# Nanobody substitutions at the interface with toxin RelG

The target was the bacterial toxin RelG.

Target sequence: MSYTLIYSEQSLRQLKKLDKAVSTRIRKYLRKIESLEEPRYRGKALSQNLRGFWRYRVGDYRILCEIDDNKLIIVAIDIEHRKKIYKK

Starting nanobody sequence: EVQLVESGGGVVQPGGSLRLSCAASGFTISEYIMYWYRQAAGIERELIARISQFGIKYYVDSVKGRFTISRDNSENTMYLQMNSLRAEDTGLYYCAKTASPYSYTEDNLIWGQGTLVTVSS

Modelled complex:
Amino acid sequence: MSYTLIYSEQSLRQLKKLDKAVSTRIRKYLRKIESLEEPRYRGKALSQNLRGFWRYRVGDYRILCEIDDNKLIIVAIDIEHRKKIYKK
Amino acid sequence: EVQLVESGGGVVQPGGSLRLSCAASGFTISEYIMYWYRQAAGIERELIARISQFGIKYYVDSVKGRFTISRDNSENTMYLQMNSLRAEDTGLYYCAKTASPYSYTEDNLIWGQGTLVTVSS
């Protein structure tokens, strides 16, 4: 069963601020993740104050997601440039 | 004003169940990430469970399968159903919310007062 991709209001605003080429690359990548039987075949689990979230990377951008296996949804909640973020 | 009021704590035997409530006022709970934490004597508060604006739930390993977080948006209330309770579940249980609807980290949470759960034989 495939998942359904949802963009949060925040991630939609972030995509609108990006160059169209970058935004298109990110959207295409996430549609590919959406089609996987297991979205966690790609990306990485986060820990500490971001525990329970999943991260994908597209070029220099990090995409933070929530994944719900019961509802079969993936929510992209934050899309930021890797150099702008300190994570522990 | 923003207020979180926990209730439903009490004394229960090992293997028993309790349902905690977190009644919220001054904000709409479905717009925020909501949490349950607990604090045992001599230990820092620890995360137990989280429910996001999209209803996506997260549990720490120690409670997964035994505890269920939920919310009732019409009552503006969050719940924690605790089953198969153990002595190590004893502690003060807090509900919490993110500071803004756009926050997704455990930093700068807004806390309730706590409700005591005691699991003893």
């Amino acid at each position: 069963m495939s998942y359904t991709l949802i963009y949060s209001e925040q991630s939609l605003r972030q995509l609108k601020k990006l160059d169209k080429a970058v935004s298109t690359r990110i959207r295409k990548y996430l549609r590919k993740i959406e089609s996987l039987e297991e979205p966690r075949y790609r990306g990485k689990a986060l820990s500490q104050n971001l525990r329970g979230f999943w991260r994908y990377r597209v070029g220099d951008y990090r995409i933070l997601c929530e994944i719900d296996d019961n509802k079969l949804i993936i929510v992209a909640i934050d899309i930021e440039h890797r150099k702008k973020i300190y994570k522990k | 004003e923003v207020q979180l009021v926990e209730s439903g704590g009490g004394v229960v035997q090992p293997g028993g169940s309790l349902r905690l409530s977190c009644a919220a006022s001054g904000f709409t709970i479905s717009e925020y990430i909501m949490y349950w934490y607990r604090q045992a004597a001599g230990i820092e508060r620890e995360l137990i469970a989280r429910i996001s604006q999209f209803g996506i739930k997260y549990y720490v390993d120690s409670v997964k399968g035994r505890f269920t977080i939920s919310r009732d948006n019409s009552e503006n209330t969050m719940y924690l159903q605790m089953n198969s309770l153990r002595a190590e579940d004893t502690g003060l249980y807090y509900c919490a919310k993110t500071a803004s609807p756009y926050s997704y980290t455990e930093d700068n949470l807004i806390w309730g007062q706590g409700t005591l759960v005691t699991v003893s034989s």

All structures and binding effects described here were computed, and only experiments could confirm them.

## Binder contacts around the target's R51 loop

The first variant changed Y to S at position 58, in the binder's CDR2, and predicted affinity fell sharply. Y58 had rested against target R51 and G52, whereas serine met target L50 in a shifted pose. Contacts from binder L47, I56 and Y104 changed too, suggesting that the flat ring had helped seat the nanobody. The starting design remained the running best.

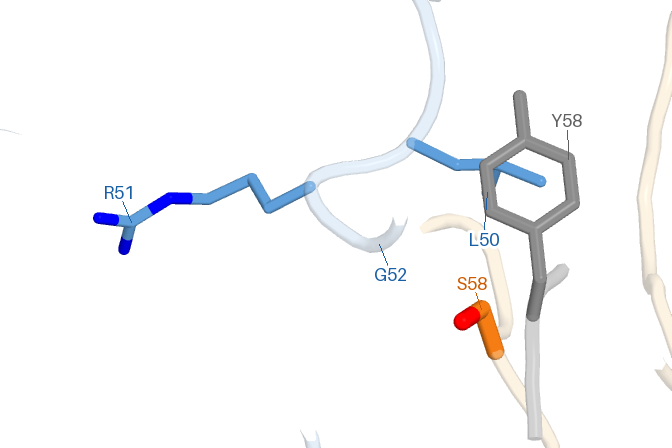
Y to S at binder position 58, with the old side chain gray, the new one orange, and target L50, R51 and G52 blue. Each close-up shows one of several predicted models, with close polar atoms joined by dashes; the text counts only contacts that most of the models share.

Substituting E to Y at position 106, in CDR3, was predicted to destabilize the complex. Glutamate had formed a salt bridge with target R51, while tyrosine lay against target S47, Q48 and L50. The binder moved, gaining some contacts but losing the hydrogen bond from its Y104 to target D78. Accommodating the bulky ring may have disturbed the wider fit.

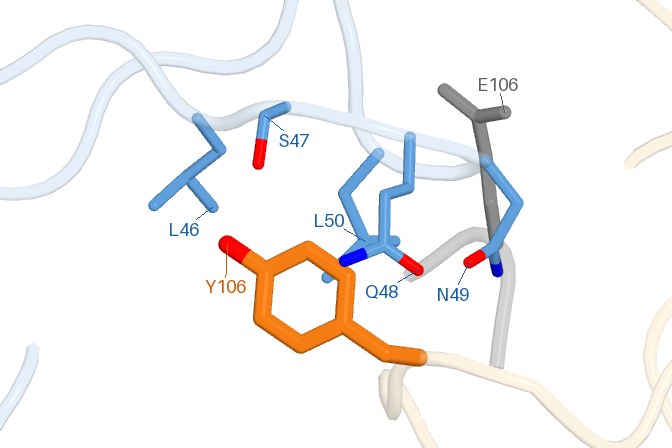
E to Y at position 106 beside target S47, Q48 and L50, with the old binder overlaid on the new pose.

A variant combined I to F at position 56, Y to L at position 58 and E to D at position 106. Its predicted affinity dropped steeply. Binder I56 had fitted against target E66, D68 and I73, while the other two residues had engaged target R51. No reliable pose emerged, so the new contacts and each substitution's share of the loss were unknown.

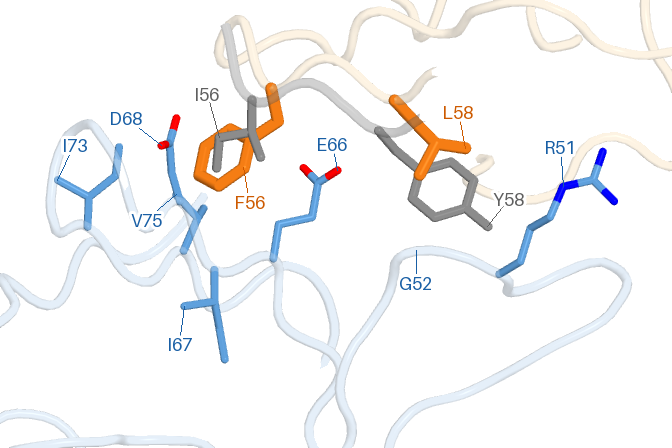
I to F at position 56 and Y to L at position 58, near target R51, G52, E66 and I73.

Pairing I to N at position 56 with Y to V at position 58 was predicted to destabilize the complex greatly. The binder could not be placed with confidence. Plausibly, polar asparagine suited target I73 less than isoleucine had, and valine could not cover target G52 as a ring did.

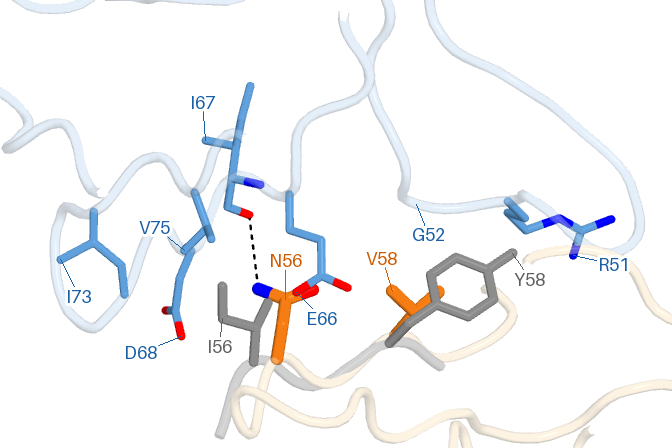
I to N at position 56 and Y to V at position 58, near target G52, D68 and I73.

With I to F at position 56, Y to R at position 58 and Y to F at position 102, predicted affinity fell far below that of the running best. Binder Y102 had only grazed target Q10 and R13. The new arginine might have been repelled by target R51, but the pose was too uncertain to tell.

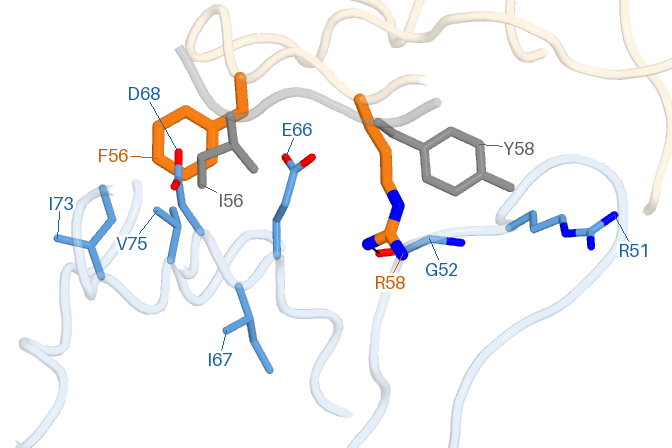
I to F at position 56 and Y to R at position 58, near target R51, G52 and E66.

Changing R to N at position 50 and Y to D at position 58 brought a large fall in predicted affinity. In CDR2, R50 had hydrogen-bonded to the backbone of target R51 and leaned on target F53. The shorter replacements probably lacked the reach to hold this loop, although no dependable pose was available to show it.

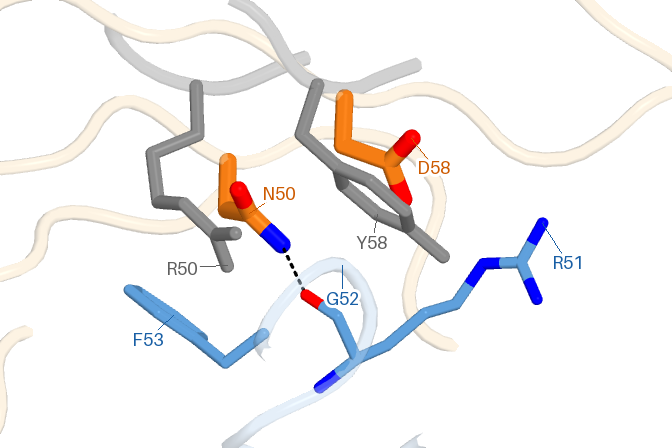
R to N at position 50 and Y to D at position 58, with target R51, G52 and F53.

The variant carrying R to I at position 50 and I to H at position 56 was predicted to be strongly destabilizing. Its placement was unresolved. Isoleucine's side chain could not replace arginine's hydrogen bond to target R51, and histidine brought a polar ring to the position facing target I73. Either could have mattered.

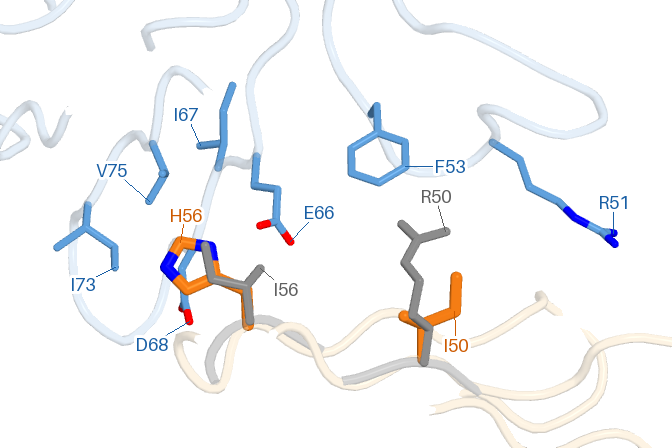
R to I at position 50 and I to H at position 56, overlaid on the earlier pose near target R51, F53, E66 and I73.

Changing E to S at position 106 left predicted affinity about level. The salt bridge to target R51 disappeared, but serine's backbone hydrogen-bonded to that of target N49, and binder Y58 gained a hydrogen bond to target R51. The salt bridge therefore seemed replaceable when the new residue was small. This substitution was not carried forward.

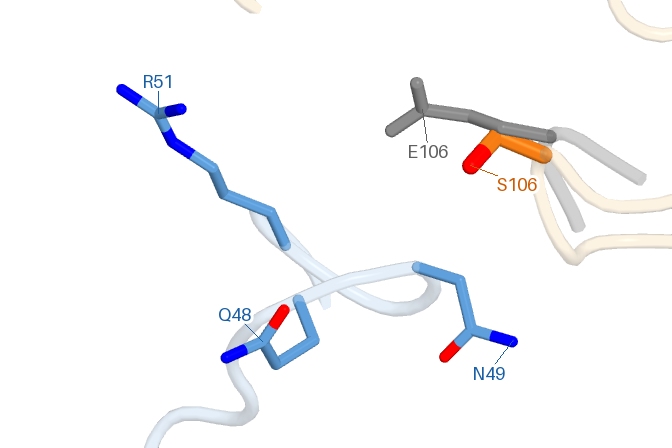
E to S at position 106, with target Q48, N49 and R51.

Together, G to R at position 55, I to H at position 56 and Y to D at position 58 lowered predicted affinity drastically. Binder G55 had only brushed target D68 and K71. Arginine may have strained this part of CDR2 while its neighbors gave up their packing, but without a trustworthy pose the cause stayed open.

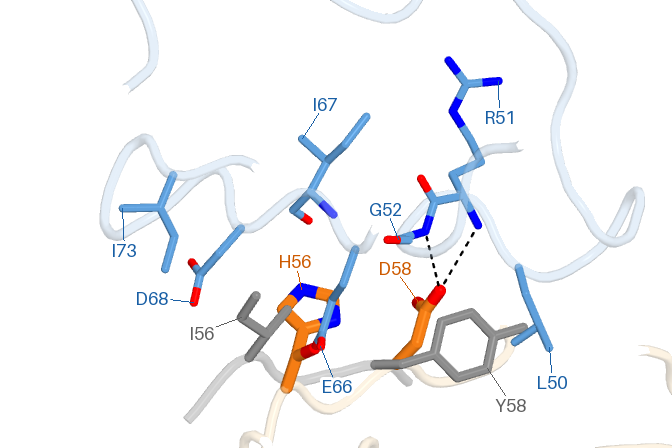
I to H at position 56 and Y to D at position 58, near target R51, G52, E66 and D68.

## CDR3 and the CDR2 side of the interface

Substituting T to S at position 105 was predicted to stabilize the complex. This CDR3 threonine had made only glancing contact with target N49 and L50. Serine settled against N49 and hydrogen-bonded to the backbone of target K88, while binder E106 gained packing and a backbone hydrogen bond with target N49. Losing a methyl group may have let the loop sit closer. This variant became the running best.

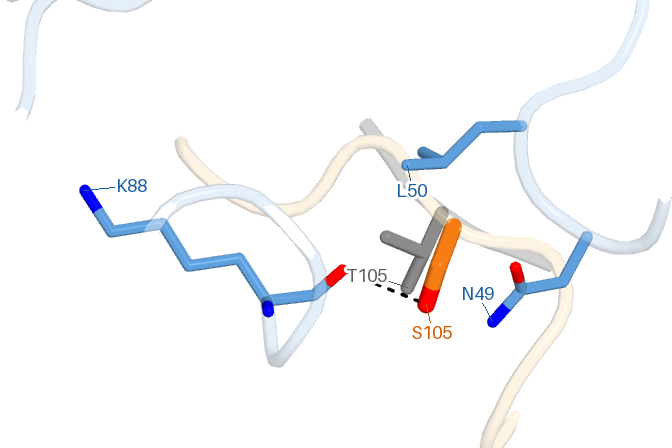
T to S at position 105, with target N49, L50 and K88.

On that background, I to M at position 33, S to R at position 52 and Y to E at position 58 sharply reduced predicted affinity. I33, in CDR1, had scarcely reached target F53, whereas binder S52 had hydrogen-bonded to target E66. No clear pose was found. Arginine may have been too large despite its complementary charge, and the ring at binder position 58 was also gone.

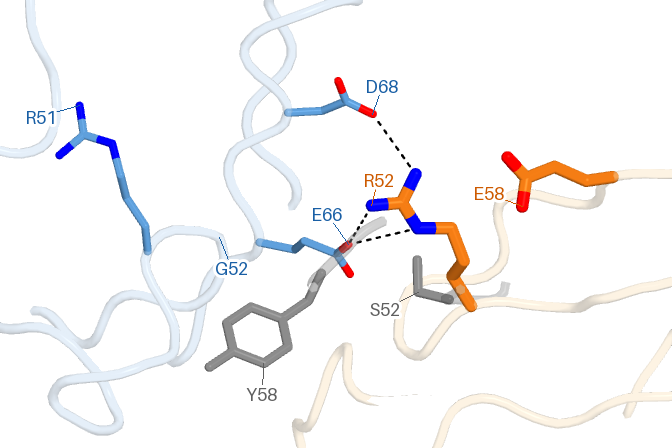
S to R at position 52 and Y to E at position 58, with target R51, G52, E66 and D68.

A variant combined Y to H at position 58, Y to D at position 102 and N to D at position 108. Predicted affinity rose, and all three entered the running best. Binder Y102 had been lying against target Q10 and R13. Aspartate kept the Q10 contact and added a backbone hydrogen bond to it and a salt bridge with R13.

Histidine kept a flat ring against target G52, though it no longer met target R51, and binder F54 gained contact with target I6. Binder position 108 made no lasting contact before or after. The new charge pair was a plausible source of the gain, but no variant isolated it.

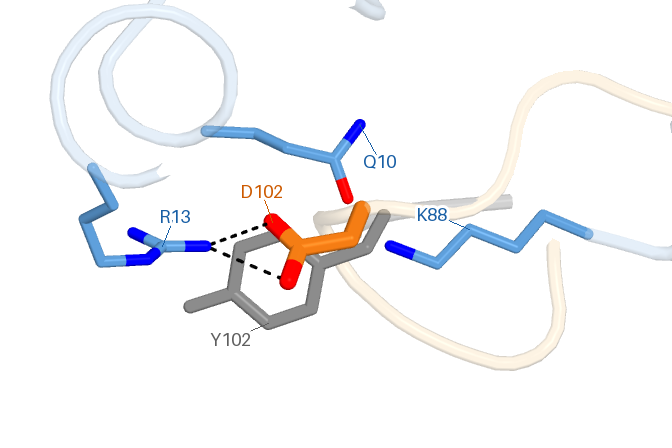
Y to D at position 102, with target Q10, R13 and K88.

Changing D to G at position 102 and E to D at position 106 was predicted to destabilize the complex severely. Glycine removed the charge that had paired with target R13 and may have loosened CDR3. Aspartate shortened the side chain that had reached target R51. The pose was uncertain, and these effects could not be separated.

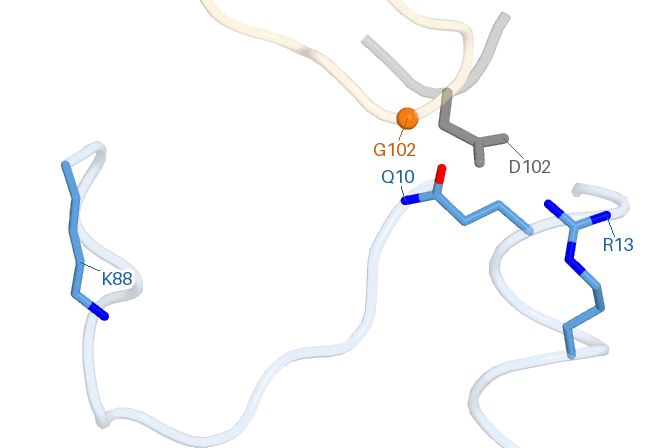
D to G at position 102, with target Q10, R13 and K88.

After a substitution of S to T at position 52, predicted affinity fell. Threonine preserved the hydrogen bond to target E66 and also pressed against that residue, so the contacts did not explain the loss.

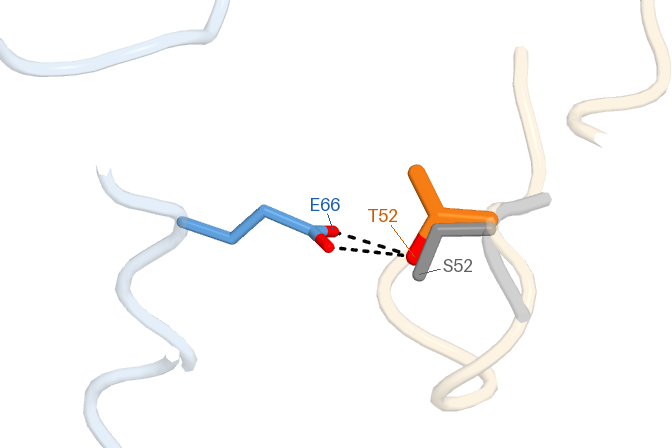
S to T at position 52, beside target E66.

## CDR3 against target D78 and the C-terminal tail

Combining I to P at position 33, S to G at position 103 and S to R at position 105 caused a steep fall in predicted affinity. Binder I33 and S103 had lightly touched target F53 and K88, respectively. In the running best, S105 by then hydrogen-bonded to target N49 and rested on target K88. Arginine might have repelled that lysine, and proline or glycine might have reshaped the loops, but no reliable pose was obtained.

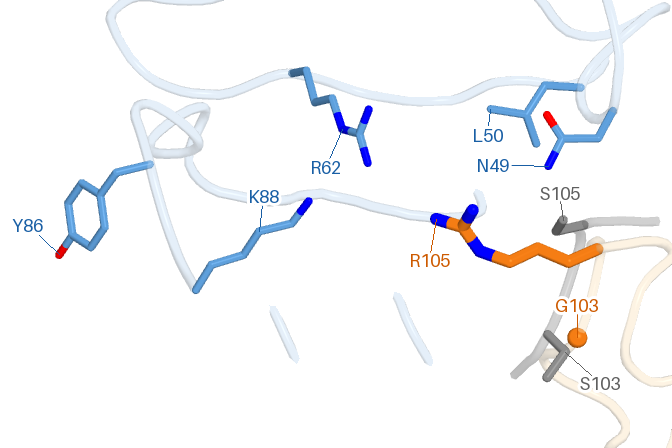
S to G at position 103 and S to R at position 105, near target N49, R62, Y86 and K88.

The pair S to N at position 52 and Y to V at position 104 was predicted to destabilize the complex greatly. Binder Y104 had nestled among target L50, L64, I77, D78 and Y86, hydrogen-bonding to D78. Valine was probably too short to fill that space, and asparagine may have upset the bond to target E66. The new arrangement could not be determined.

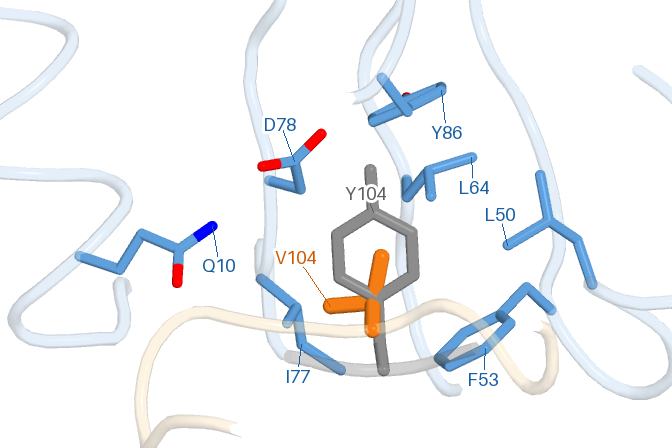
Y to V at position 104, among target L50, L64, I77, D78 and Y86.

With A to P at position 99 and S to T at position 105, predicted affinity rose, giving a new running best. Binder A99 had lacked a stable contact, whereas proline lay against target K88. The restored threonine traded serine's hydrogen bond to target N49 for packing against target L50 and Y86, and still touched K88. Binder Y104 gained a backbone hydrogen bond with target K87.

Since serine had been favored earlier, the preference at binder position 105 apparently depended on its surroundings. Proline may have held CDR3 in a shape that suited threonine, although it was never tried alone.

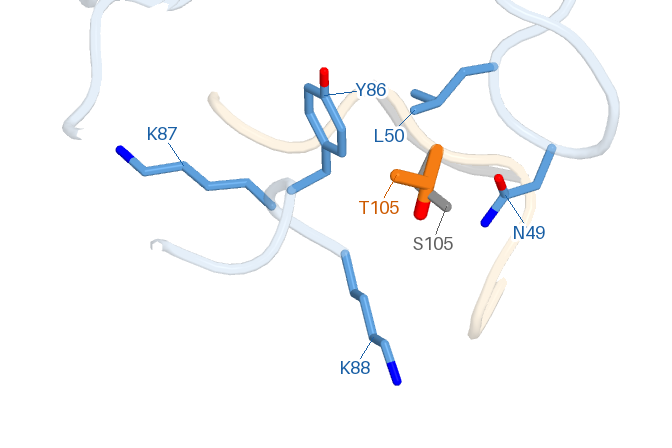
S to T at position 105, with target N49, L50, Y86, K87 and K88.

Substituting Y to F at position 104 sharply lowered predicted affinity. Phenylalanine retained most of the ring's packing but lost the hydrogen bond to target D78 and the contacts with target K87. Binder P99 and S103 also lost interactions with target K88, and binder D102 lost its hydrogen bond to target Q10. The tyrosine hydroxyl thus appeared to help position much of CDR3, and Y104 was retained.

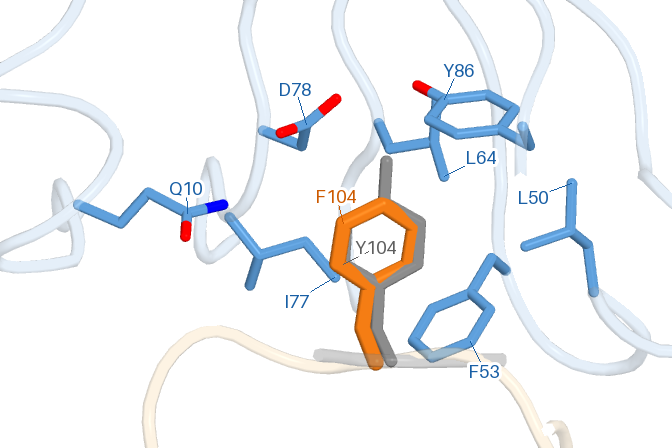
Y to F at position 104, among target L50, L64, I77, D78 and Y86.

## The whole interface

The best design overall carried Y to H at position 58, A to P at position 99, Y to D at position 102 and N to D at position 108, with position 105 back at threonine. Its predicted affinity was far above that of the starting design, and its interface was modelled with confidence.

Final sequence: EVQLVESGGGVVQPGGSLRLSCAASGFTISEYIMYWYRQAAGIERELIARISQFGIKHYVDSVKGRFTISRDNSENTMYLQMNSLRAEDTGLYYCAKTPSPDSYTEDDLIWGQGTLVTVSS

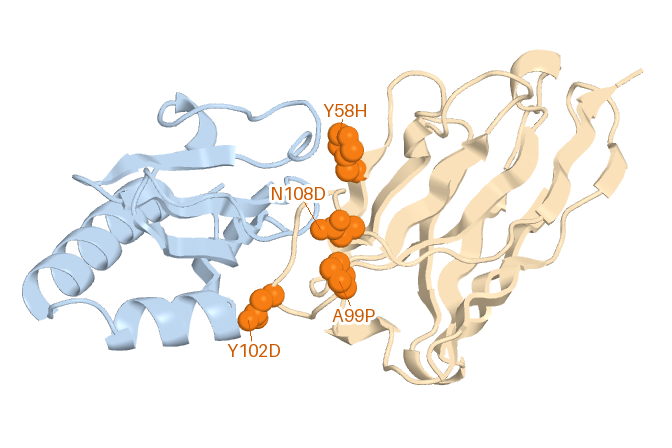
The final complex, with the target pale blue, the binder pale orange and side chains that differ from the start as orange spheres.

In the binder's CDR3, the predictions favored tyrosine at position 104, with its ring against target L50, L64 and I77 and its hydroxyl available to target D78. They also favored aspartate at 102 facing target R13, and proline at 99 with threonine at 105 along the target's tail, although these gains came in combinations. Binder position 106 accepted glutamate or serine.

In CDR2, the predictions favored a flat ring, tyrosine or histidine, at 58 over target G52, and a small serine at 52 beside target E66. They also supported keeping the long, hydrogen-bonding R50 and the hydrophobic I56, which were replaced only alongside other substitutions. The changes to avoid, by these predictions, were removing the hydroxyl at 104, losing the ring at 58, enlarging residue 52 and placing a bulky ring at 106.